# Substitutions in a nanobody against a Haloarcula TRAM domain-containing protein

The starting design was a 115-residue nanobody, and the model could not place it reliably on its target, a TRAM domain-containing protein from Haloarcula. All structures and outcomes here reflect a structure prediction model's view of the interface, and none was measured in a lab.

Target sequence: MLKQQQRSCERASVVVSPMDDDGRMELRDVEADETYEVVDYIDSELATKLRSLSAGEAVNLELLSGSESGVFGAVRIESSGPSARFQ

Starting nanobody: QVQLVESGGGLVQAGGSLRLSCAASGFPVSTKSMYWYRQAPGKEREWVAAILSGLRITEYADSVKGRFTISRDNAKNTVYLQMNSLKPEDTAVYYCYVLTRDDYWGQGTQVTVSA

The two are predicted to dock like this:
């Protein structure tokens, strides 16, 4: 049986802990003021881009949720990234 | 030590089916996200499908959605790509990939779909 499609969401975030050797990273949702983890990536190119981020860097992510609260997979970096921001 | 070995490629007529296997060693396939990529002659390698172990879901490129199914057999430590309704544009070398700190790719298996 194929799994049901997971709902995606967008979160404006700041990196708390950069991606580790197992591919896990922690971010803070700036609007909700909550930390969350990203543990999966839709493809290797996205993972490479996110691996380059350091603690304190801002990133807007489209996320897929799983069964665990606060644990997500990354789908893409949103178009409101550095080039789209007014700063 | 991580190792990935693809098999199951071959020649098939359009509309046919083929099942690819990726036998993994050095880690349990249940613990890592696993991916299939493909590369046609003269083209860049492109993502095809993923089985995402953290979220426990599967995802597919639009060009194969509804035709290809990624799955795994934890007892055999093997990931599969079931390819149905094959088209000539599916002709490529298919690669298995595991997402870790280091990039690990299989050697690839050739799939050729004739009209």
């Amino acid at each position: 049986m194929l799994k049901q499609q997971q709902r995606s969401c967008e979160r404006a975030s700041v990196v708390v802990s950069p991606m580790d050797d197992d591919g896990r990273m922690e971010l803070r949702d700036v609007e909700a003021d909550e930390t969350y983890e990203v543990v999966d990536y839709i493809d290797s190119e996205l993972a490479t881009k996110l691996r380059s981020l350091s603690a304190g860097e801002a990133v807007n992510l489209e996320l897929l949720s799983g069964s665990e609260s606060g644990v997500f997979g990354a789908v893409r970096i949103e178009s409101s990234g550095p080039s789209a921001r007014f700063q | 030590q991580v190792q990935l070995v693809e098999s199951g490629g071959g020649l098939v007529q359009a509309g046919g089916s083929l099942r690819l296997s990726c036998a993994a060693s050095g880690f349990p396939v249940s613990t890592k996200s696993m991916y299939w990529y493909r590369q046609a002659p003269g083209k860049e390698r492109e993502w095809v499908a993923a089985i995402l172990s953290g979220l426990r879901i599967t995802e597919y490129a639009d060009s194969v959605k509804g035709r290809f199914t990624i799955s795994r057999d934890n007892a055999k430590n093997t990931v599969y790509l079931q390819m149905n309704s094959l088209k000539p544009e599916d002709t490529a070398v298919y690669y298995c990939y595991v997402l870790t700190r280091d990039d690990y790719w299989g050697q690839g298996t050739q799939v050729t779909v004739s009209a």

Residues are numbered sequentially along each chain, not by an antibody scheme. Substitutions are always in the binder, and each mutant was compared with the parent, the best design up to that point.

## 1. S33->H + Y97->P

Neither S33 in CDR1 nor Y97 in CDR3 had contacts that could be assigned. With both substitutions applied, predicted binding was reduced. The mutant was also unplaced, so contacts offered no explanation.

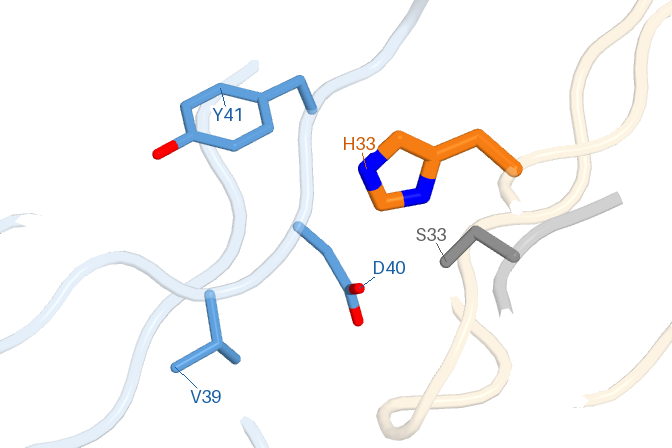
S33->H near target V39, D40 and Y41, with the old side chain gray, the new one orange and target residues blue. These views use one predicted model apiece and draw its polar contacts as dashes; the text goes by what most predictions agree on, which may be fewer bonds.

## 2. Y35->F + R56->Y

This pair removed a hydroxyl in CDR1 and a positive charge in CDR2, neither with a known partner. The binder was predicted to hold the target less firmly. Its position stayed uncertain, and the two effects could not be separated.

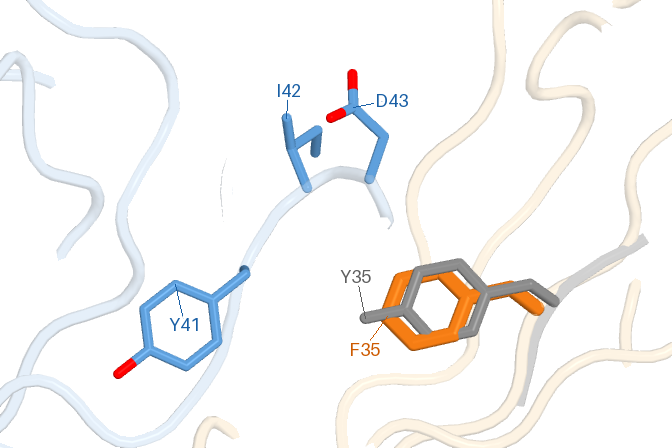
Y35->F near target Y41, I42 and D43.

## 3. L52->K + T100->S

L52 in CDR2 and T100 in CDR3 likewise had no defined partners. Adding a charge at one and removing a methyl from the other seemed to hurt predicted binding. No dependable pose emerged to show why.

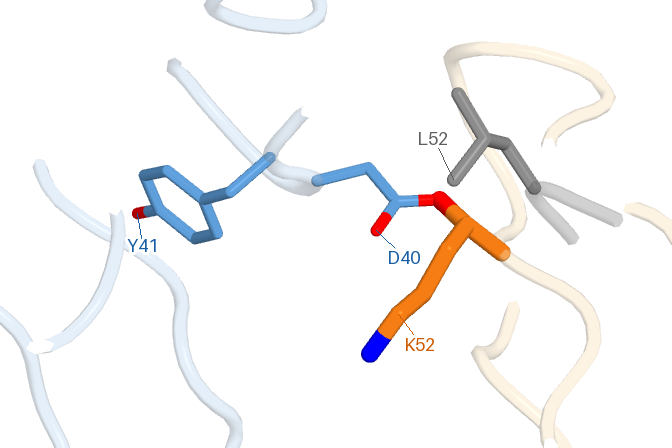
L52->K near target D40 and Y41.

## 4. L52->M

Here the same leucine became a flexible, unbranched hydrophobe. Modelled binding was reduced, and the binder remained unsettled. Hydrophobicity alone was apparently not enough at this position.

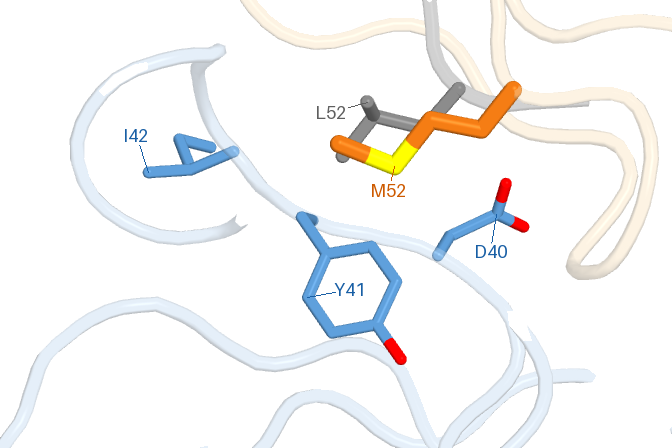
L52->M near target D40, Y41 and I42.

## 5. L55->M

L55, another CDR2 leucine without assignable contacts, received the same substitution. The binder was expected to hold the target less firmly. With no reliable pose to interpret, the starting design remained the parent.

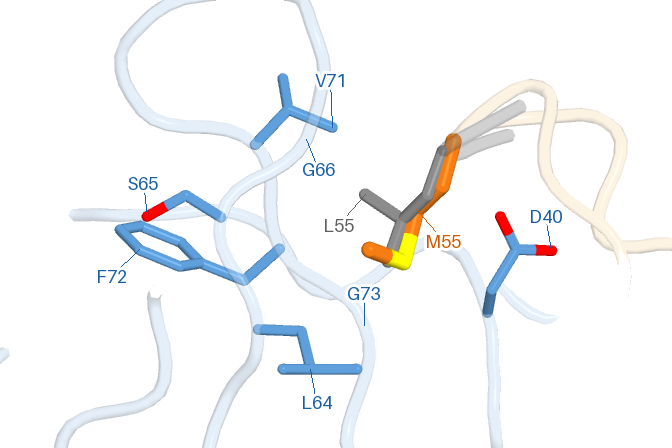
L55->M near target D40, L64, V71 and F72.

## 6. Y97->S

Y97, at the base of CDR3 and with no established partner, became a small polar residue. This seemed to help predicted binding, and the mutant became the parent. The binder now had an interpretable pose, although S97 made no consistent contact with the target. Removing the ring may have let neighbouring residues approach more closely.

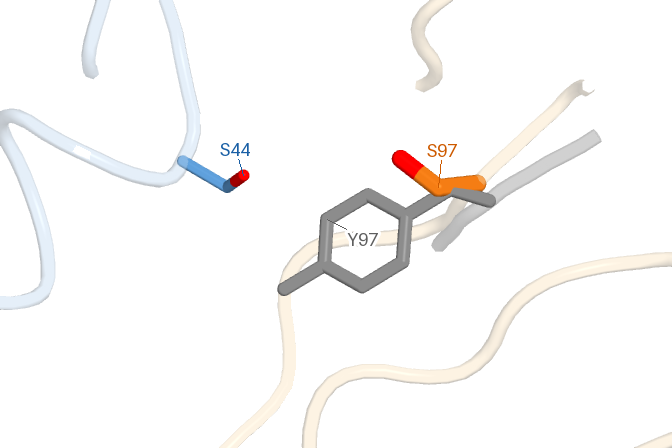
Y97->S near target S44.

## 7. G54->R

G54 in CDR2 hydrogen-bonded through its backbone to target D40. With arginine in its place, predicted binding was greatly enhanced, and the substitution was carried forward.

R54 kept the backbone bond, lay against target V39 and hydrogen-bonded to the backbones of target D22 and V39. Binder L55 also shifted its contact from target G73 to V39. Arginine is long and rich in hydrogen-bond donors, so it probably tied these two target loops to CDR2, outweighing any repulsion from nearby target R24.

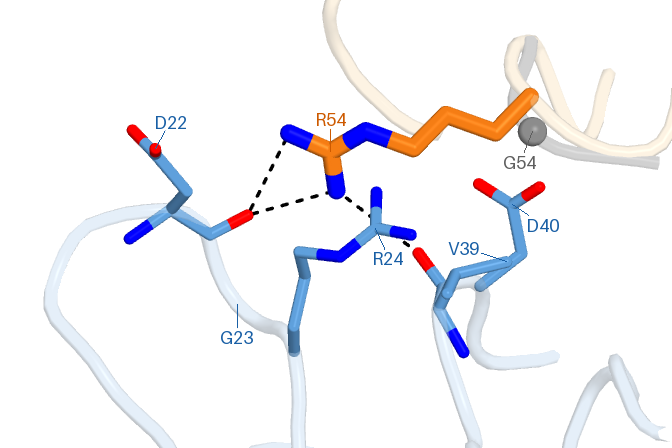
G54->R among target D22, G23, R24, V39 and D40.

## 8. R54->E + R101->T

R54 bridged the backbones of target D22 and V39, while R101 in CDR3 only grazed target R51. With both replaced, the binder was predicted to hold the target far less firmly.

E54 formed a salt bridge with target R24 and kept the backbone bond to D40, but the bonds to D22 and V39 disappeared. T101 merely brushed target D21 and R51. Binder Y35, L55 and L99 lost their packing against target Y41, V71 and A47, respectively. Glutamate cannot donate hydrogen bonds to backbone carbonyls, which may have mattered more than charge pairing, though the threonine could share the blame.

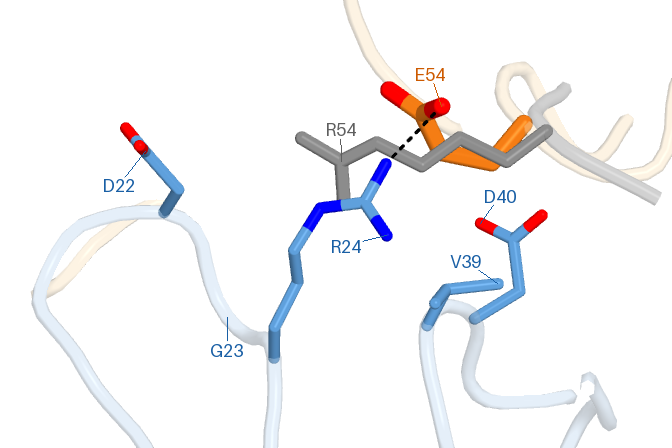
R54->E among target D22, G23, R24, V39 and D40.

## 9. I57->L

I57 in CDR2 made only glancing contact with target S65 and G66. Exchanging it for its isomer seemed not to matter for predicted binding, and the parent was kept. L57 rested against target L64, and binder L99 gained contact with target S44. This spot appeared to accept either branched hydrophobe.

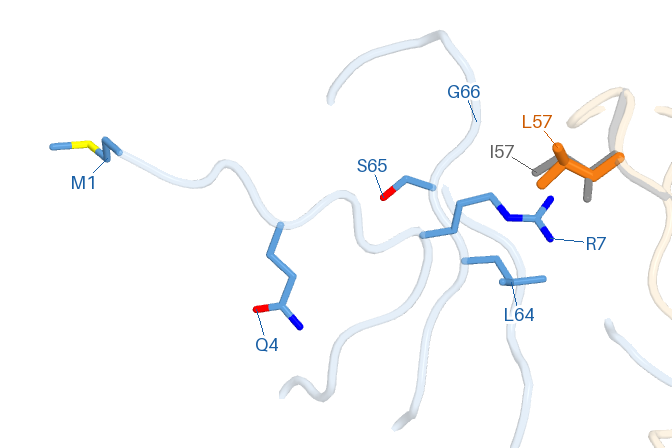
I57->L near target L64, S65 and G66.

## 10. L52->A

In the current parent, L52 lay against target D40. With the side chain cut back to alanine, modelled binding was sharply reduced. The binder no longer had a reliable pose, suggesting that leucine filled space needed to seat CDR2.

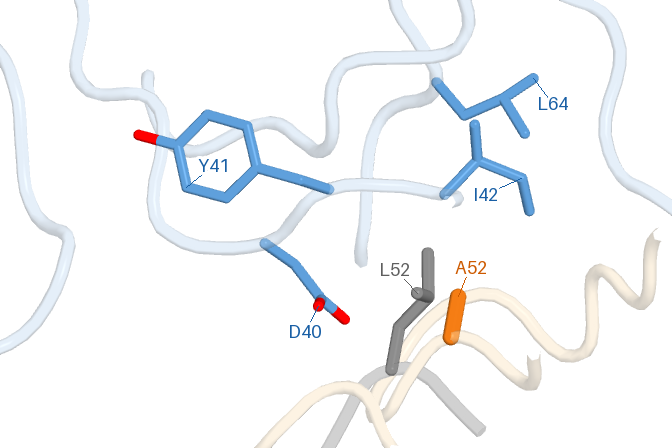
L52->A near target D40, Y41, I42 and L64.

## 11. S33->K + L52->D

Both old residues met target D40, S33 by a hydrogen bond and L52 by packing. With both charged, the binder was expected to hold the target much less firmly, and it could not be placed with confidence. Aspartate would put a negative charge beside target D40, and lysine might be too long for the serine's site. Either could have been responsible.

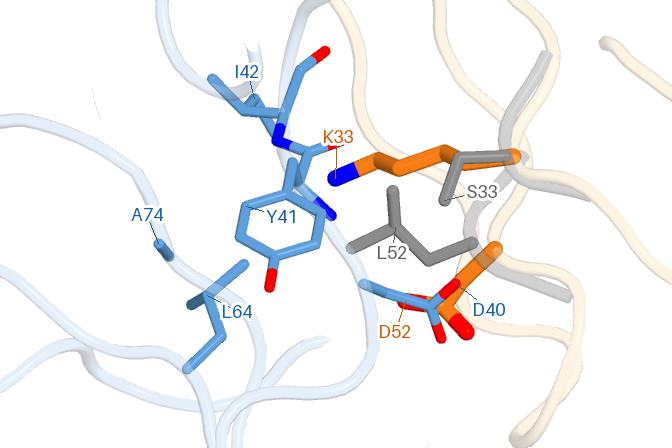
S33->K + L52->D laid onto the parent's pose, near target D40, Y41, I42 and L64.

## 12. D103->G

D103 in CDR3 had no persistent contact with the target. Removing its side chain seemed to make little difference to predicted binding. Glycine found no partner either, consistent with a minor role in this pose, and the parent kept its aspartate.

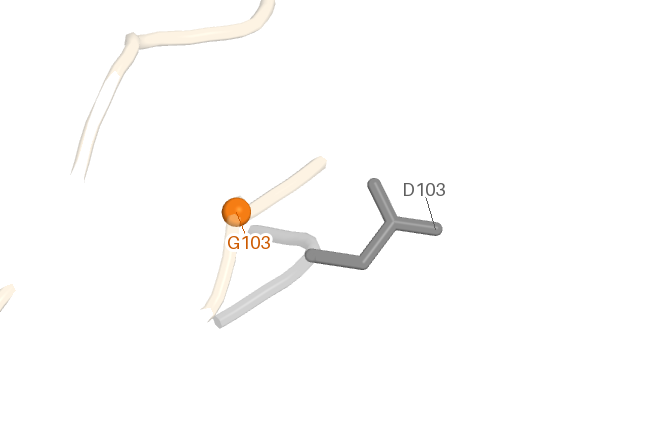
D103->G with the parent laid onto the mutant's pose and no target residue close enough to draw.

## 13. L99->M + R101->K

In CDR3, L99 sat against target Y41 and A47, and R101 skimmed target R51. With both substitutions applied, predicted binding was enhanced, and this mutant became the parent.

M99 kept the leucine's partners and also reached target G23, while K101 stayed at the fringe of R51. The longer, more flexible methionine may have fitted better between the target's loops and helix, but neither substitution was tested alone.

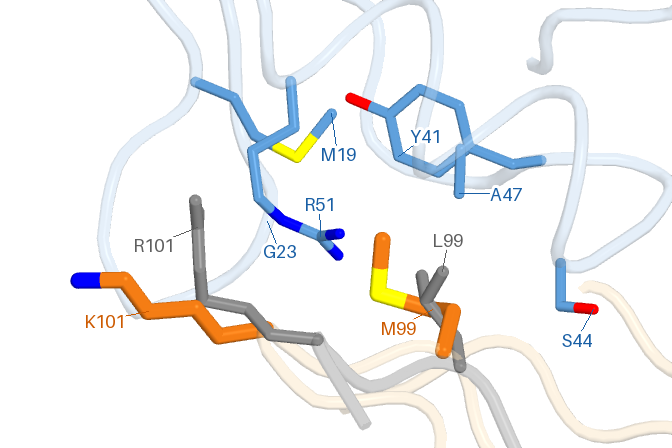
L99->M + R101->K near target G23, Y41, A47 and R51.

## 14. L52->H

L52 now nestled against target D40 and I42. With histidine there, the binder was predicted to hold the target far less firmly, and the defined pose was lost. A flat, polar ring was probably a poor replacement for a branched aliphatic group beside an isoleucine.

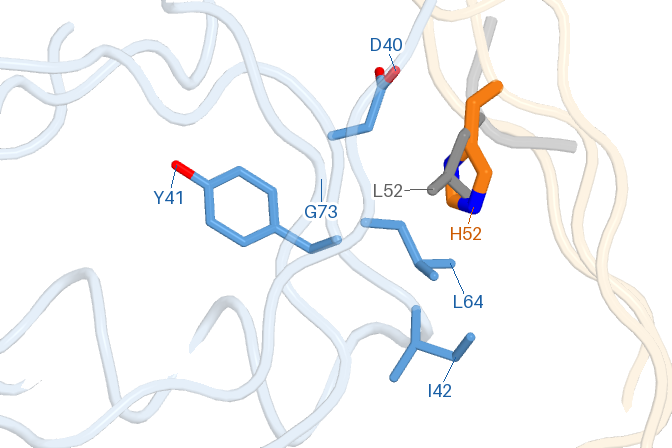
L52->H near target D40, Y41, I42 and L64.

## 15. S97->Y

S97 still had no regular partner on the target. Restoring the original tyrosine seemed to hurt predicted binding badly.

Y97 pressed against target S44, but binder Y35 lost its own contact with that residue, and binder S33 lost a hydrogen bond to the target Y41 backbone. The ring probably displaced more useful interactions, in agreement with mutant 6.

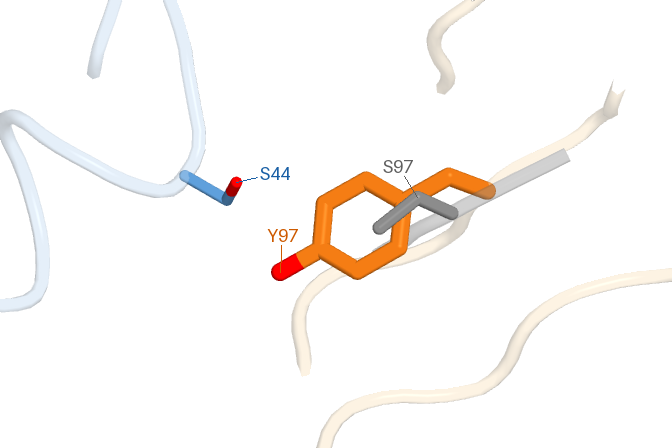
S97->Y beside target S44.

## 16. S53->Y

S53 in CDR2 hydrogen-bonded through its backbone to target D40. With tyrosine there, modelled binding was reduced.

Y53 only brushed target D40. Binder S33 lost its bond to the target Y41 backbone and binder L55 left target V71, although framework Y37 gained contact with target D43. The bulky side chain may have pushed the loop out of register, since even a backbone bond depends on room for the attached side chain.

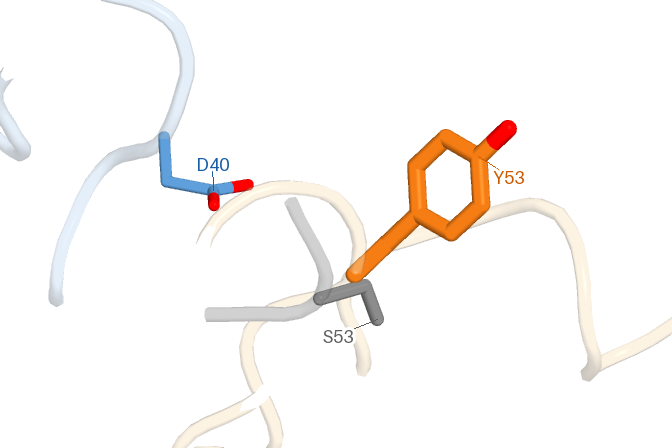
S53->Y beside target D40.

## 17. L52->F + S53->K

L52 contacted target D40 and I42, and the S53 backbone bonded to D40. With both enlarged, the binder was predicted to hold the target much less firmly.

F52 touched target D40 and L64 but not I42, and K53 made only slight contact with D40. Binder L55 gained target G66 and G73, and binder D103 hydrogen-bonded to target S44. However, binder Y35 and Y37 both lost S44, and S33 lost its bond to the target Y41 backbone. The added bulk, from either residue or both, probably shifted the binder out of its better fit.

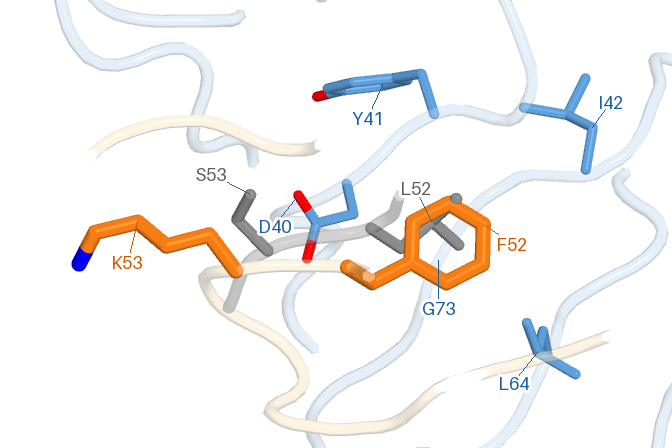
L52->F + S53->K near target D40, Y41, I42, L64 and G73.

## The resulting design and what the target wants

The best design was mutant 13, carrying G54->R + Y97->S + L99->M + R101->K. Its predicted binding was far better than that of the start, though the modelled interface was only moderately confident.

Final nanobody: QVQLVESGGGLVQAGGSLRLSCAASGFPVSTKSMYWYRQAPGKEREWVAAILSRLRITEYADSVKGRFTISRDNAKNTVYLQMNSLKPEDTAVYYCSVMTKDDYWGQGTQVTVSA

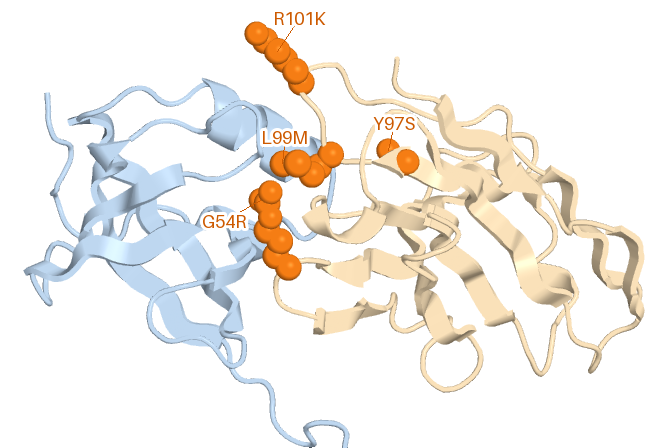
The whole final complex, with the target pale blue, the binder pale orange and side chains that differ from the start as orange spheres.

The interface centred on the target stretch from V39 to S44. Target D40 hydrogen-bonded to binder S33 and to the backbone of binder residues 53 to 55. Binder Y35, Y37 and W47 bonded to the backbone at target Y41, S44 and I42, respectively. Binder L55 covered target V39, V71 and F72, while I57 and E59 met target L64. CDR3 lay along the target helix, with M99 against A47, the T100 backbone bonded to R51, and D103 now bonded to T48.

The predictions favored a binder that left this close approach undisturbed. That meant leucine at 52, where every replacement fared worse, alone or in a pair, and small serines at 53 and 97. They favored arginine at 54, reaching the target backbone at D22, and the pairing of methionine at 99 with lysine at 101. Keeping S33, Y35 and L55 was also consistent with the results, on thinner evidence, while 57 tolerated leucine and 103 glycine. They argued against bulk at 53 or 97, and against trading backbone hydrogen bonds for an appealing salt bridge or extra side-chain contact.